# Working Through Nanobody Designs Against a Selenoprotein W-Related Protein

The target is a selenoprotein W-related protein from Undibacterium; the sequence shown may be one domain of it.

Target sequence: MISNINIGGSAITAESVAHAHAVTITYCRPCGFAASAINTAAALRMQLGLDADLISSKSGKFEVSVNGRAVAKKSGYGFPEEWQIVDAVAAALEIA

Starting nanobody, numbered sequentially along the chain: EVQLVESGGGLVQAGGSLRLSCVASGIDLDTYGMAWYRQPPGNERDWVATIIRERTRYADSVKGRFTVSRDNAKNTLYLQMNSLEPEDTATYYCWDFRKKIWGQGTLVTVSS

A model of the two together, with the target as the first chain:
């Protein structure tokens, strides 16, 4: 995968918006969220043609980000539905 | 029984146009999402275009040449393909997000 994200932030906000569609799924592996992350990545690939980066953590989170901005996340009431994740990612890509 | 049937494929010269149809039976097309994929000979199935509600998204290789649309009254998804290139040669499939099913495919051959 070729990264087109500049971690300095300024390049991301200026020029990379048109070309940087870095979709990440950050999930808590010890919490057992890997299946949800894999299913979400599969949905994004099938429905939007996107290959999301899966990033494991221990933070208790499940979060889908587009260009570094969270667009969907698990709340205290459960996981966002697959439909909501796909819609939020699609909307974020249209804004750019 | 839920089925998707693609049609409209055929042989066309480079620069030409085709319109593919995907007719759904056993379900209503609605505002949920559908996609077109293609599988070039000897290769993997590649994403081509998606329609979710009013939103459309296209692979870079087809952007500006292909247009996805749907006609809910006819329960049909369309792919208008213009300015066809030999690299567009593939079997084209539609995919339904709700039922997670594929159609049988329709072959498009673009000759130079």
């Amino acid at each position: 995968m070729i990264s087109n994200i500049n971690i300095g932030g300024s390049a991301i906000t200026a020029e990379s918006v048109a070309h940087a569609h870095a979709v990440t799924i950050t999930y808590c592996r010890p919490c057992g969220f890997a299946a949800s992350a894999i299913n979400t990545a599969a949905a994004l690939r099938m429905q939007l043609g996107l290959d999301a980066d899966l990033i494991s953590s221990k933070s208790g989170k499940f979060e889908v980000s587009v260009n570094g901005r969270a667009v969907a996340k698990k709340s205290g009431y459960g996981f966002p539905e697959e439909w909501q994740i796909v819609d939020a990612v699609a909307a974020a890509l249209e804004i750019a | 029984e839920v089925q998707l049937v693609e049609s409209g494929g055929g042989l066309v010269q480079a620069g030409g146009s085709l319109r593919l149809s995907c007719v759904a039976s056993g379900i209503d097309l609605d505002t949920y999402g559908m996609a077109w994929y293609r599988q070039p000979p000897g290769n993997e199935r590649d994403w081509v275009a998606t329609i979710i509600r009013e939103r459309t998204r296209y692979a870079d290789s087809v952007k500006g040449r292909f247009t996805v649309s749907r006609d809910n009254a006819k329960n049909t998804l369309y792919l208008q393909m213009n300015s066809l290139e030999p690299e567009d040669t593939a079997t084209y499939y539609c995919w339904d997000f709700r039922k997670k099913i594929w159609g049988q495919g329709t072959l498009v051959t673009v000759s130079s």

Every structure here is modelled, and the direction of every binding change is a computational prediction that no measurement has confirmed.

## 1. Y58H

The template, meaning the best design so far, is the starting nanobody. Its Tyr58, in CDR2, makes no lasting contact with the target. Does Y58H hurt the binder's binding?

Result: No, predicted binding is essentially unchanged, and the template stays as it is. His58 makes no lasting contact either. Swapping one side chain for another away from the interface probably has little to act on.

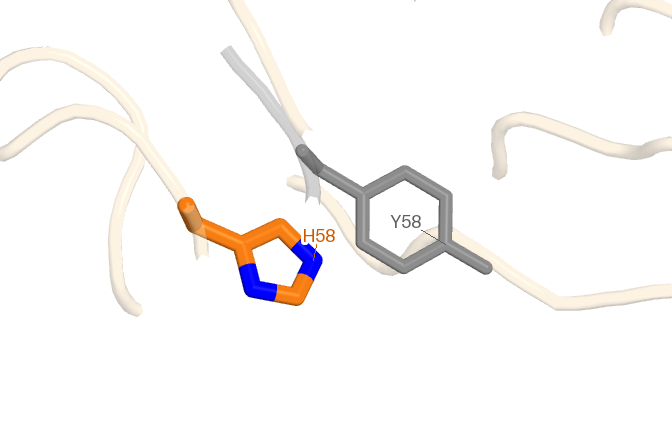
Close-up of Y58H, with the old side chain in gray and the new one in orange; no target residue (these are blue in the close-ups) is near enough to be drawn. Throughout, dashed lines are the polar contacts of just the one model drawn; a bond that most other predictions lack is treated as absent in the text.

## 2. F97L

Phe97, in CDR3, rests against the target's Gln47. For a reader working through this panel, does F97L make the binder stick better to the target?

Result: No, binding is predicted to stay roughly where it was, so the template is kept. Leu97 still rests against Gln47, and the binder's Arg98 now leans on the target's Trp83. Leucine is also non-polar, which may be why it substitutes without much effect.

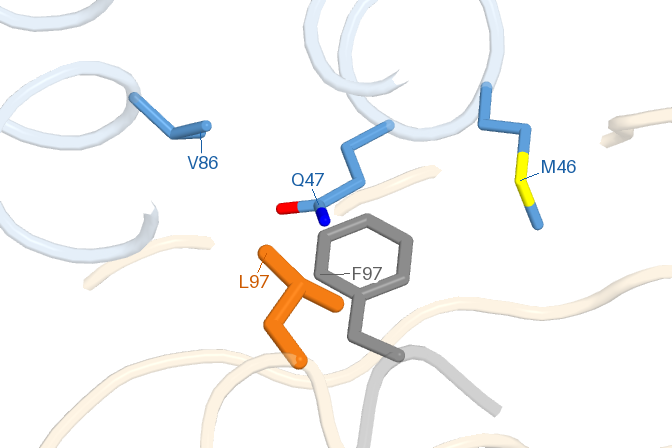
Close-up of F97L with target residues Met46, Gln47 and Val86.

## 3. R57L/F97W/K99R

Arg57, in CDR2, hydrogen-bonds through its side chain to the backbone of the target's Leu48 and lies against Leu48 and Leu50. Phe97 touches Gln47, while Lys99, in CDR3, has no lasting contact. Is the R57L/F97W/K99R variant better, worse, or the same as the template for binding the target?

Result: Worse, by prediction, and the template stays. The model does not place this variant reliably, so no new contacts can be read. Leucine cannot make arginine's side-chain hydrogen bond, which may contribute, but three mutations arrive together and none can be singled out.

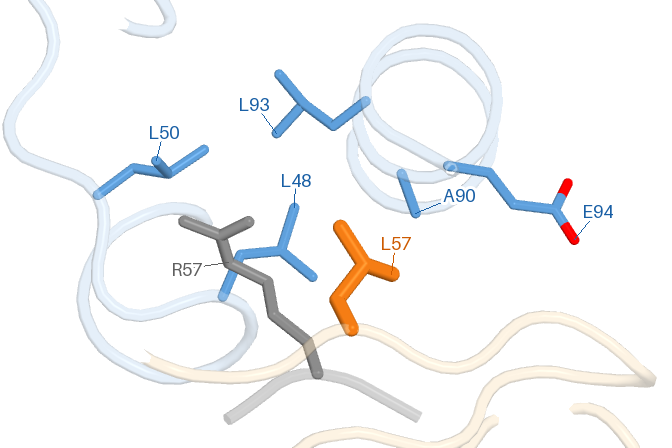
Close-up of R57L with target residues Leu48, Leu50, Ala90, Leu93 and Glu94.

## 4. R55V/K100D

Arg55, in CDR2, forms salt bridges with the target's Asp87 and Glu94 and lies along Ala91 and Glu94. Lys100, in CDR3, forms a salt bridge with Glu82. Is the R55V/K100D variant a stronger or weaker binder than the template?

Result: Stronger, according to the prediction; both mutations are carried forward. Val55 sits against Ala90 and Glu94, Asp100 has no lasting contact, and the binder's Tyr37 no longer rests on Met46. The lost salt bridges make this gain surprising. Valine's non-polar match to Ala90 may help, but the pair is not separated.

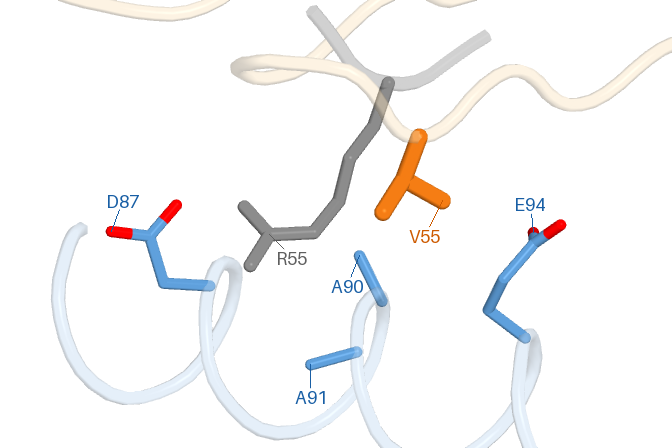
Close-up of R55V with target residues Asp87, Ala90, Ala91 and Glu94.

## 5. W95N/F97T

In the new template, Trp95, in CDR3, lies against the target's Met46 and Gln47, and Phe97 against Gln47. Is it correct to say that the W95N/F97T variant outperforms the template in binding the target?

Result: Incorrect; it is predicted to underperform by a wide margin, and the template stays. Asn95 has no lasting contact and Thr97 only grazes Gln47 and Trp83. The binder's Trp47 picks up Met46 and Gln47, and its Ile52 picks up Ala90, evidently without making up the difference. Losing two large aromatic surfaces at once is a plausible cause, though the shares are unknown.

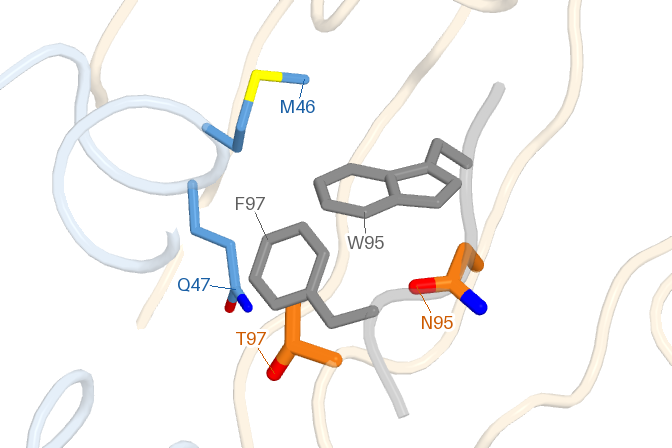
Close-up of W95N and F97T with target residues Met46 and Gln47.

## 6. R57M/F97L

Arg57 still hydrogen-bonds to the backbone of Leu48, and now lies against Leu48, Leu50 and Leu93. Phe97 touches Gln47. Does R57M/F97L hurt the binder's binding?

Result: Yes, it is predicted to hurt binding badly, and the template is unchanged. No dependable placement emerges, so the new contacts are unknown. F97L alone is neutral in design 2, which points suspicion at R57M, but that test uses an earlier template and does not settle the matter.

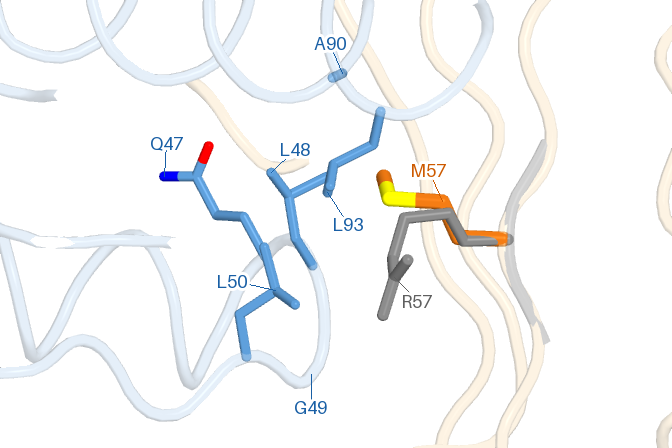
Close-up of R57M, laid onto the earlier design's pose, with target residues Gln47, Leu48, Gly49, Leu50, Ala90 and Leu93.

## 7. F97W

Here Phe97, with its contact to Gln47, is the only residue changed. Would F97W make the binder stick better to the target?

Result: No, it is predicted to make binding much worse, and the template stays. The variant has no trustworthy modelled position. Tryptophan is larger than phenylalanine, so a lack of room is a reasonable guess. As a single mutation, this one does isolate the effect of Trp97.

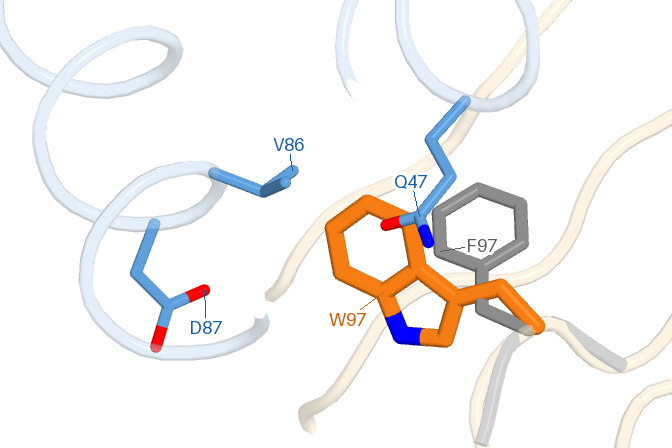
Close-up of F97W, laid onto the earlier design's pose, with target residues Gln47, Val86 and Asp87.

## 8. F97N

The same Phe97 is replaced by a smaller, polar residue. Is the F97N variant better, worse, or the same as the template for binding the target?

Result: The same, as far as the prediction can tell; the template is kept. Asn97 only brushes Gln47, Trp83 and Val86. Trp95 lets go of Met46, while Trp47 gains Met46 and Gln47 and Ile52 gains Val86. These new contacts may offset the loss of the aromatic ring.

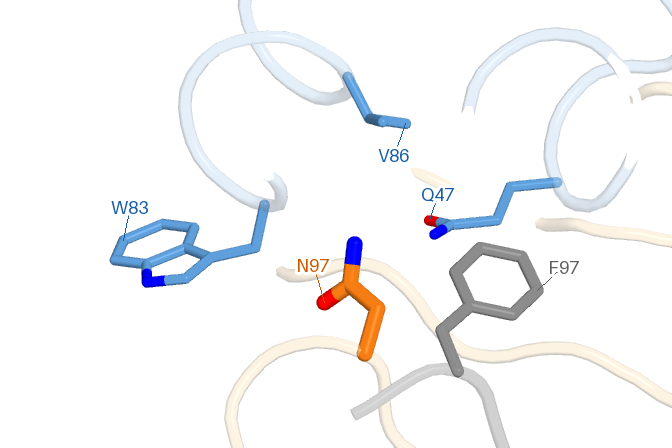
Close-up of F97N with target residues Gln47, Trp83 and Val86.

## 9. I52L/R57K/R98Q

Ile52, in CDR2, lightly touches the target's Leu48, Val86 and Asp87. Arg57 bonds to the backbone of Leu48 and lies against Leu48, Leu50 and Leu93, while Arg98, in CDR3, skims Trp83. Is the I52L/R57K/R98Q variant a stronger or weaker binder than the template?

Result: Much weaker, by prediction, so the template stays. The model cannot settle where this variant sits. Lysine keeps arginine's positive charge, so loss of charge at position 57 cannot be the explanation; beyond that, the three mutations remain entangled.

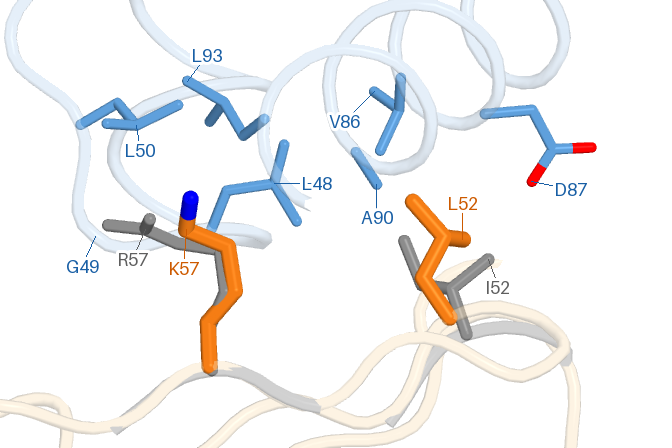
Close-up of I52L and R57K, laid onto the earlier design's pose, with target residues Leu48, Gly49, Leu50, Val86, Asp87, Ala90 and Leu93.

## 10. I52F

Ile52 and its light touches on Leu48, Val86 and Asp87 are now tested alone. Is it correct to say that the I52F variant outperforms the template in binding the target?

Result: Incorrect; it is predicted to fall far short, and the template stays. Again the modelled placement is too uncertain to read. Phenylalanine is bulkier than isoleucine, and the site may have no space for the ring.

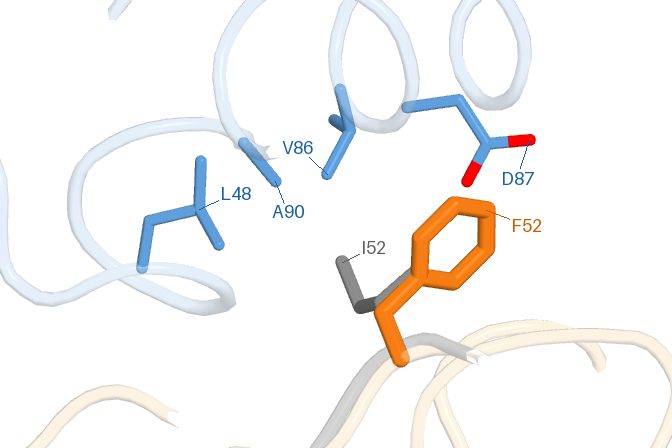
Close-up of I52F, laid onto the earlier design's pose, with target residues Leu48, Val86, Asp87 and Ala90.

## 11. R57S/F97R/R98L

Arg57 holds the backbone of Leu48 and lies against Leu48, Leu50 and Leu93; Phe97 rests on Gln47; Arg98 skims Trp83. Does R57S/F97R/R98L hurt the binder's binding?

Result: Yes, it is expected to hurt binding severely, and the template does not change. There is no reliable view of the new contacts. Serine is too short to replace arginine's broad contact, one possible factor among three untested ones.

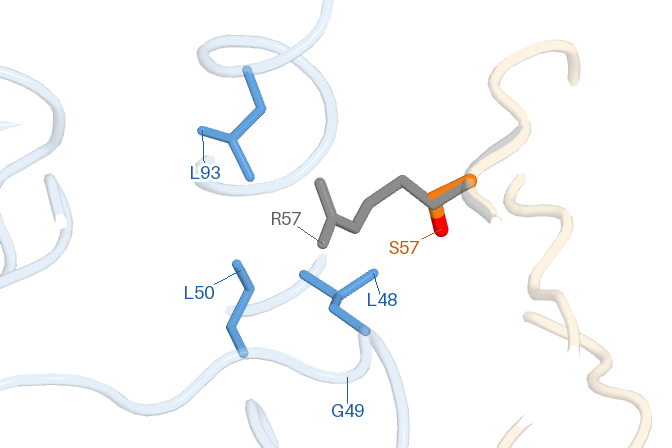
Close-up of R57S, laid onto the earlier design's pose, with target residues Leu48, Gly49, Leu50 and Leu93.

## 12. V55R/K99R/D100K

Val55 touches Ala90 and Glu94; Lys99 and Asp100 have no lasting contacts. The mutations restore the starting residues at 55 and 100 and add K99R. Does V55R/K99R/D100K make the binder stick better to the target?

Result: No, it is predicted to make binding worse, and the template stays. Arg55 regains its salt bridges with Asp87 and Glu94 and lies against Ala90, Ala91 and Glu94; Lys100 regains Glu82; Tyr37 returns to Met46. Arg99 touches nothing lastingly. The richer contacts do not explain the decline, though it agrees with design 4.

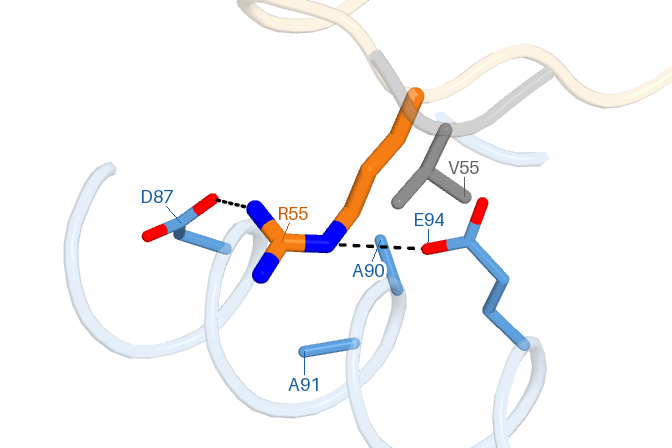
Close-up of V55R with target residues Asp87, Ala90, Ala91 and Glu94.

## 13. V55F/F97V

Val55 touches Ala90 and Glu94, and Phe97 touches Gln47. Is the V55F/F97V variant better, worse, or the same as the template for binding the target?

Result: About the same, by prediction, so the template is kept. Phe55 reaches Ala90, Leu93 and Glu94, and Val97 still meets Gln47. Both positions stay non-polar, which may be why the exchange is tolerated, though opposing effects could also cancel.

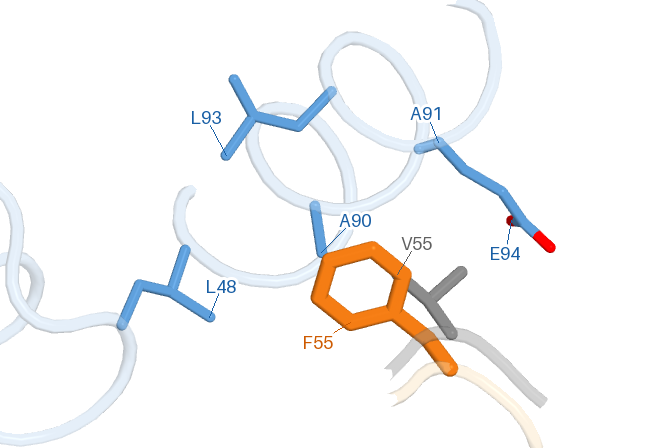
Close-up of V55F with target residues Leu48, Ala90, Ala91, Leu93 and Glu94.

## 14. F97K

Phe97, resting on Gln47, is exchanged for a long, positively charged residue. Is the F97K variant a stronger or weaker binder than the template?

Result: Far weaker, by prediction; the template stays. The model offers no firm position for it. Since polar Asn97 is tolerated in design 8, lysine's charge or length is a likelier problem than polarity itself.

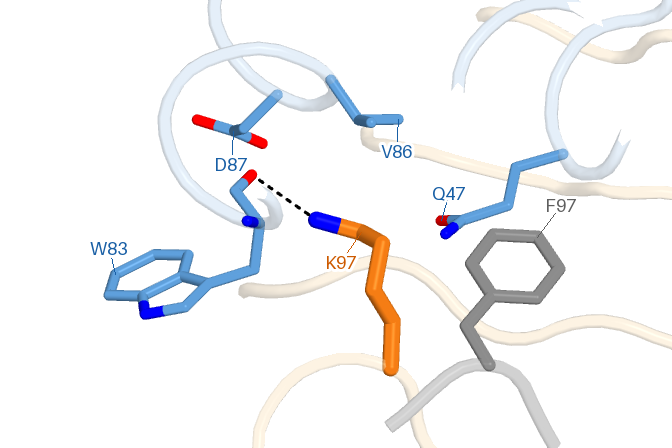
Close-up of F97K with target residues Gln47, Trp83, Val86 and Asp87.

## 15. Y32S/F97Y

Tyr32, in CDR1, hydrogen-bonds to the target's Gln47 and lies against Trp83, while Phe97 touches Gln47. Is it correct to say that the Y32S/F97Y variant outperforms the template in binding the target?

Result: Incorrect; it is predicted to underperform heavily, and the template stays. Its contacts cannot be read with any assurance. Tyrosine adds a polar hydroxyl to the ring at 97 and serine removes a ring at 32, but nothing here tells which matters.

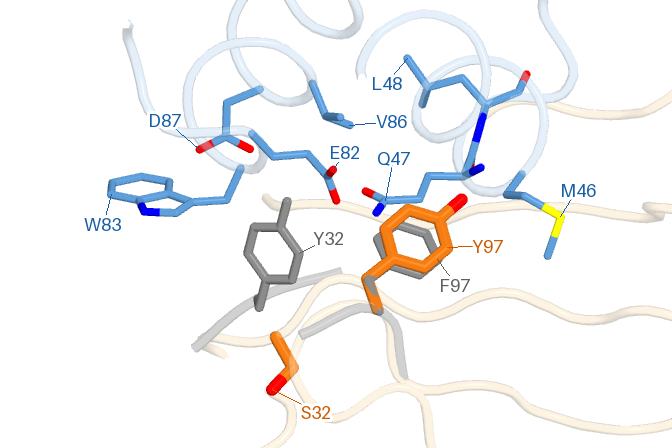
Close-up of Y32S and F97Y, laid onto the earlier design's pose, with target residues Met46, Gln47, Leu48, Glu82, Trp83, Val86 and Asp87.

## 16. D28P/R57I/Y58H

Asp28, in CDR1, and Tyr58 have no lasting contacts. Arg57 bonds to the backbone of Leu48 and lies against Leu48, Leu50 and Leu93. Does D28P/R57I/Y58H hurt the binder's binding?

Result: No, it is predicted to help, and all three mutations are carried forward. The pose shifts: Ile57 lies against Leu48 and Leu93, Tyr32 reaches Asp87, and Ile52 reaches Ala90. Pro28 and His58 touch nothing lastingly. Isoleucine's non-polar surface suits the two leucines, a plausible contribution, but the trio is never separated in this template.

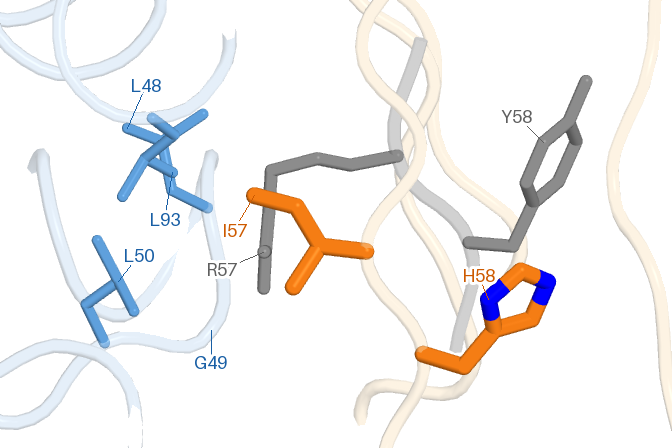
Close-up of R57I and Y58H with target residues Leu48, Gly49, Leu50 and Leu93.

## 17. V55N

In the updated template, Val55 rests against Glu94. Does V55N make the binder stick better to the target?

Result: No, it is predicted to make binding worse, and the template stays. The pose shifts and Asn55 only brushes Ala90 and Ala91. A polar amide is probably a poorer partner than valine for these small non-polar residues.

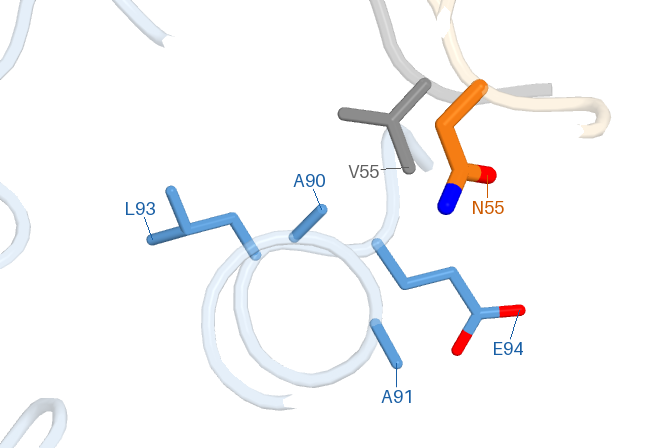
Close-up of V55N with target residues Ala90, Ala91, Leu93 and Glu94.

## 18. Y32Q

Tyr32 now hydrogen-bonds through its side chain to the backbone of the target's Trp83 and lies against Asp87. Is the Y32Q variant better, worse, or the same as the template for binding the target?

Result: Better, by prediction, and Gln32 is carried forward. The pose shifts again, and Gln32 makes no lasting contact of its own. The listed contacts therefore do not explain the gain.

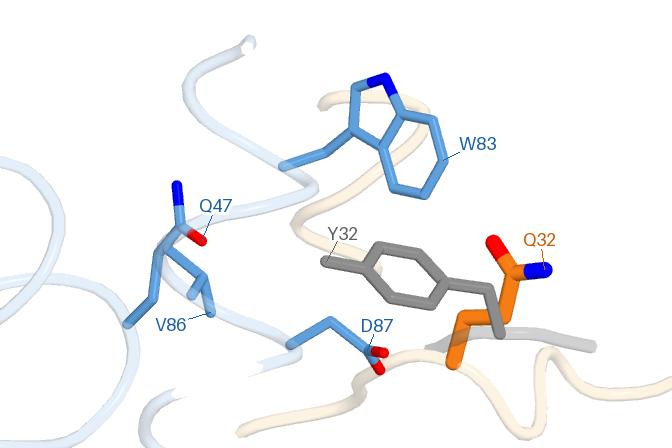
Close-up of Y32Q with target residues Gln47, Trp83, Val86 and Asp87.

## 19. T50P/V55A

Thr50, in CDR2, hydrogen-bonds through its side chain to the backbone of Gln47, and Val55 rests against Glu94. Is the T50P/V55A variant a stronger or weaker binder than the template?

Result: Much weaker, by prediction, so the template stands. No dependable placement is available. Proline has no side-chain hydroxyl to make threonine's hydrogen bond, a likely part of the loss, but V55A comes with it.

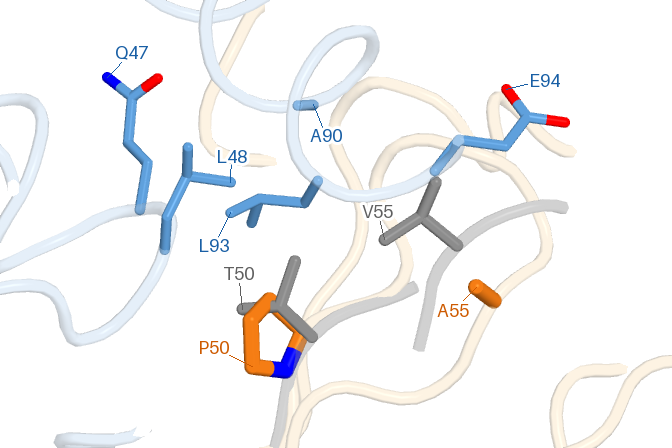
Close-up of T50P and V55A, laid onto the earlier design's pose, with target residues Gln47, Leu48, Ala90, Leu93 and Glu94.

## The best design

The overall best is the Y32Q variant from design 18. Relative to the start it carries D28P, Y32Q, R55V, R57I, Y58H and K100D, and it is predicted to bind far better. Confidence in its modelled interface is only moderate.

Final sequence: EVQLVESGGGLVQAGGSLRLSCVASGIPLDTQGMAWYRQPPGNERDWVATIIREVTIHADSVKGRFTVSRDNAKNTLYLQMNSLEPEDTATYYCWDFRKDIWGQGTLVTVSS

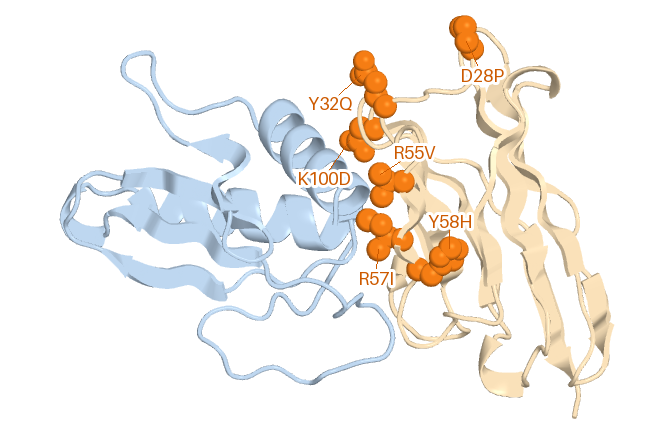
The whole final complex, with the target in pale blue, the binder in pale orange, and the side chains that differ from the start as orange spheres.

## What this target wants from a binder

The predictions favor a largely non-polar CDR2 with a few well-placed polar contacts. At 55, valine does well beside Glu94 and near Ala90. Phenylalanine is tolerated alongside F97V, asparagine alone is worse, and arginine returns only in a weaker combination. At 57, isoleucine against Leu48 and Leu93 belongs to a winning trio; arginine also serves in earlier templates, while leucine, methionine, lysine and serine appear only in losing combinations. Ile52 is best kept: phenylalanine fails alone, and leucine fails in company.

Thr50 is worth keeping for its bond to the backbone of Gln47, although its loss is tested only with V55A. Arg53, in CDR2, pairs with Asp87 in the final model and is never varied.

In CDR3, Trp95 covers Met46 and Gln47, and its one replacement fails together with F97T. Position 97, against Gln47, accepts phenylalanine, leucine or asparagine, and valine when paired with V55F. Tryptophan and lysine are predicted to be costly there.

Around the edge, the framework residues Asp46 and Trp47 and CDR2's Ala59 meet Ser16. Trp47 also covers Val17, Ala18, Leu48 and Gly49. Framework residue Asp60 bonds to Val17, backbone to backbone, and to His19, while Tyr37 bonds to the backbone of Met46. None of these is tested by mutation, so keeping them is simply the cautious choice.

At 32, glutamine is favored over tyrosine for reasons the contacts do not show. The broader caution is that added salt bridges need not help: restoring those at 55 and 100, with K99R alongside, is predicted to weaken binding.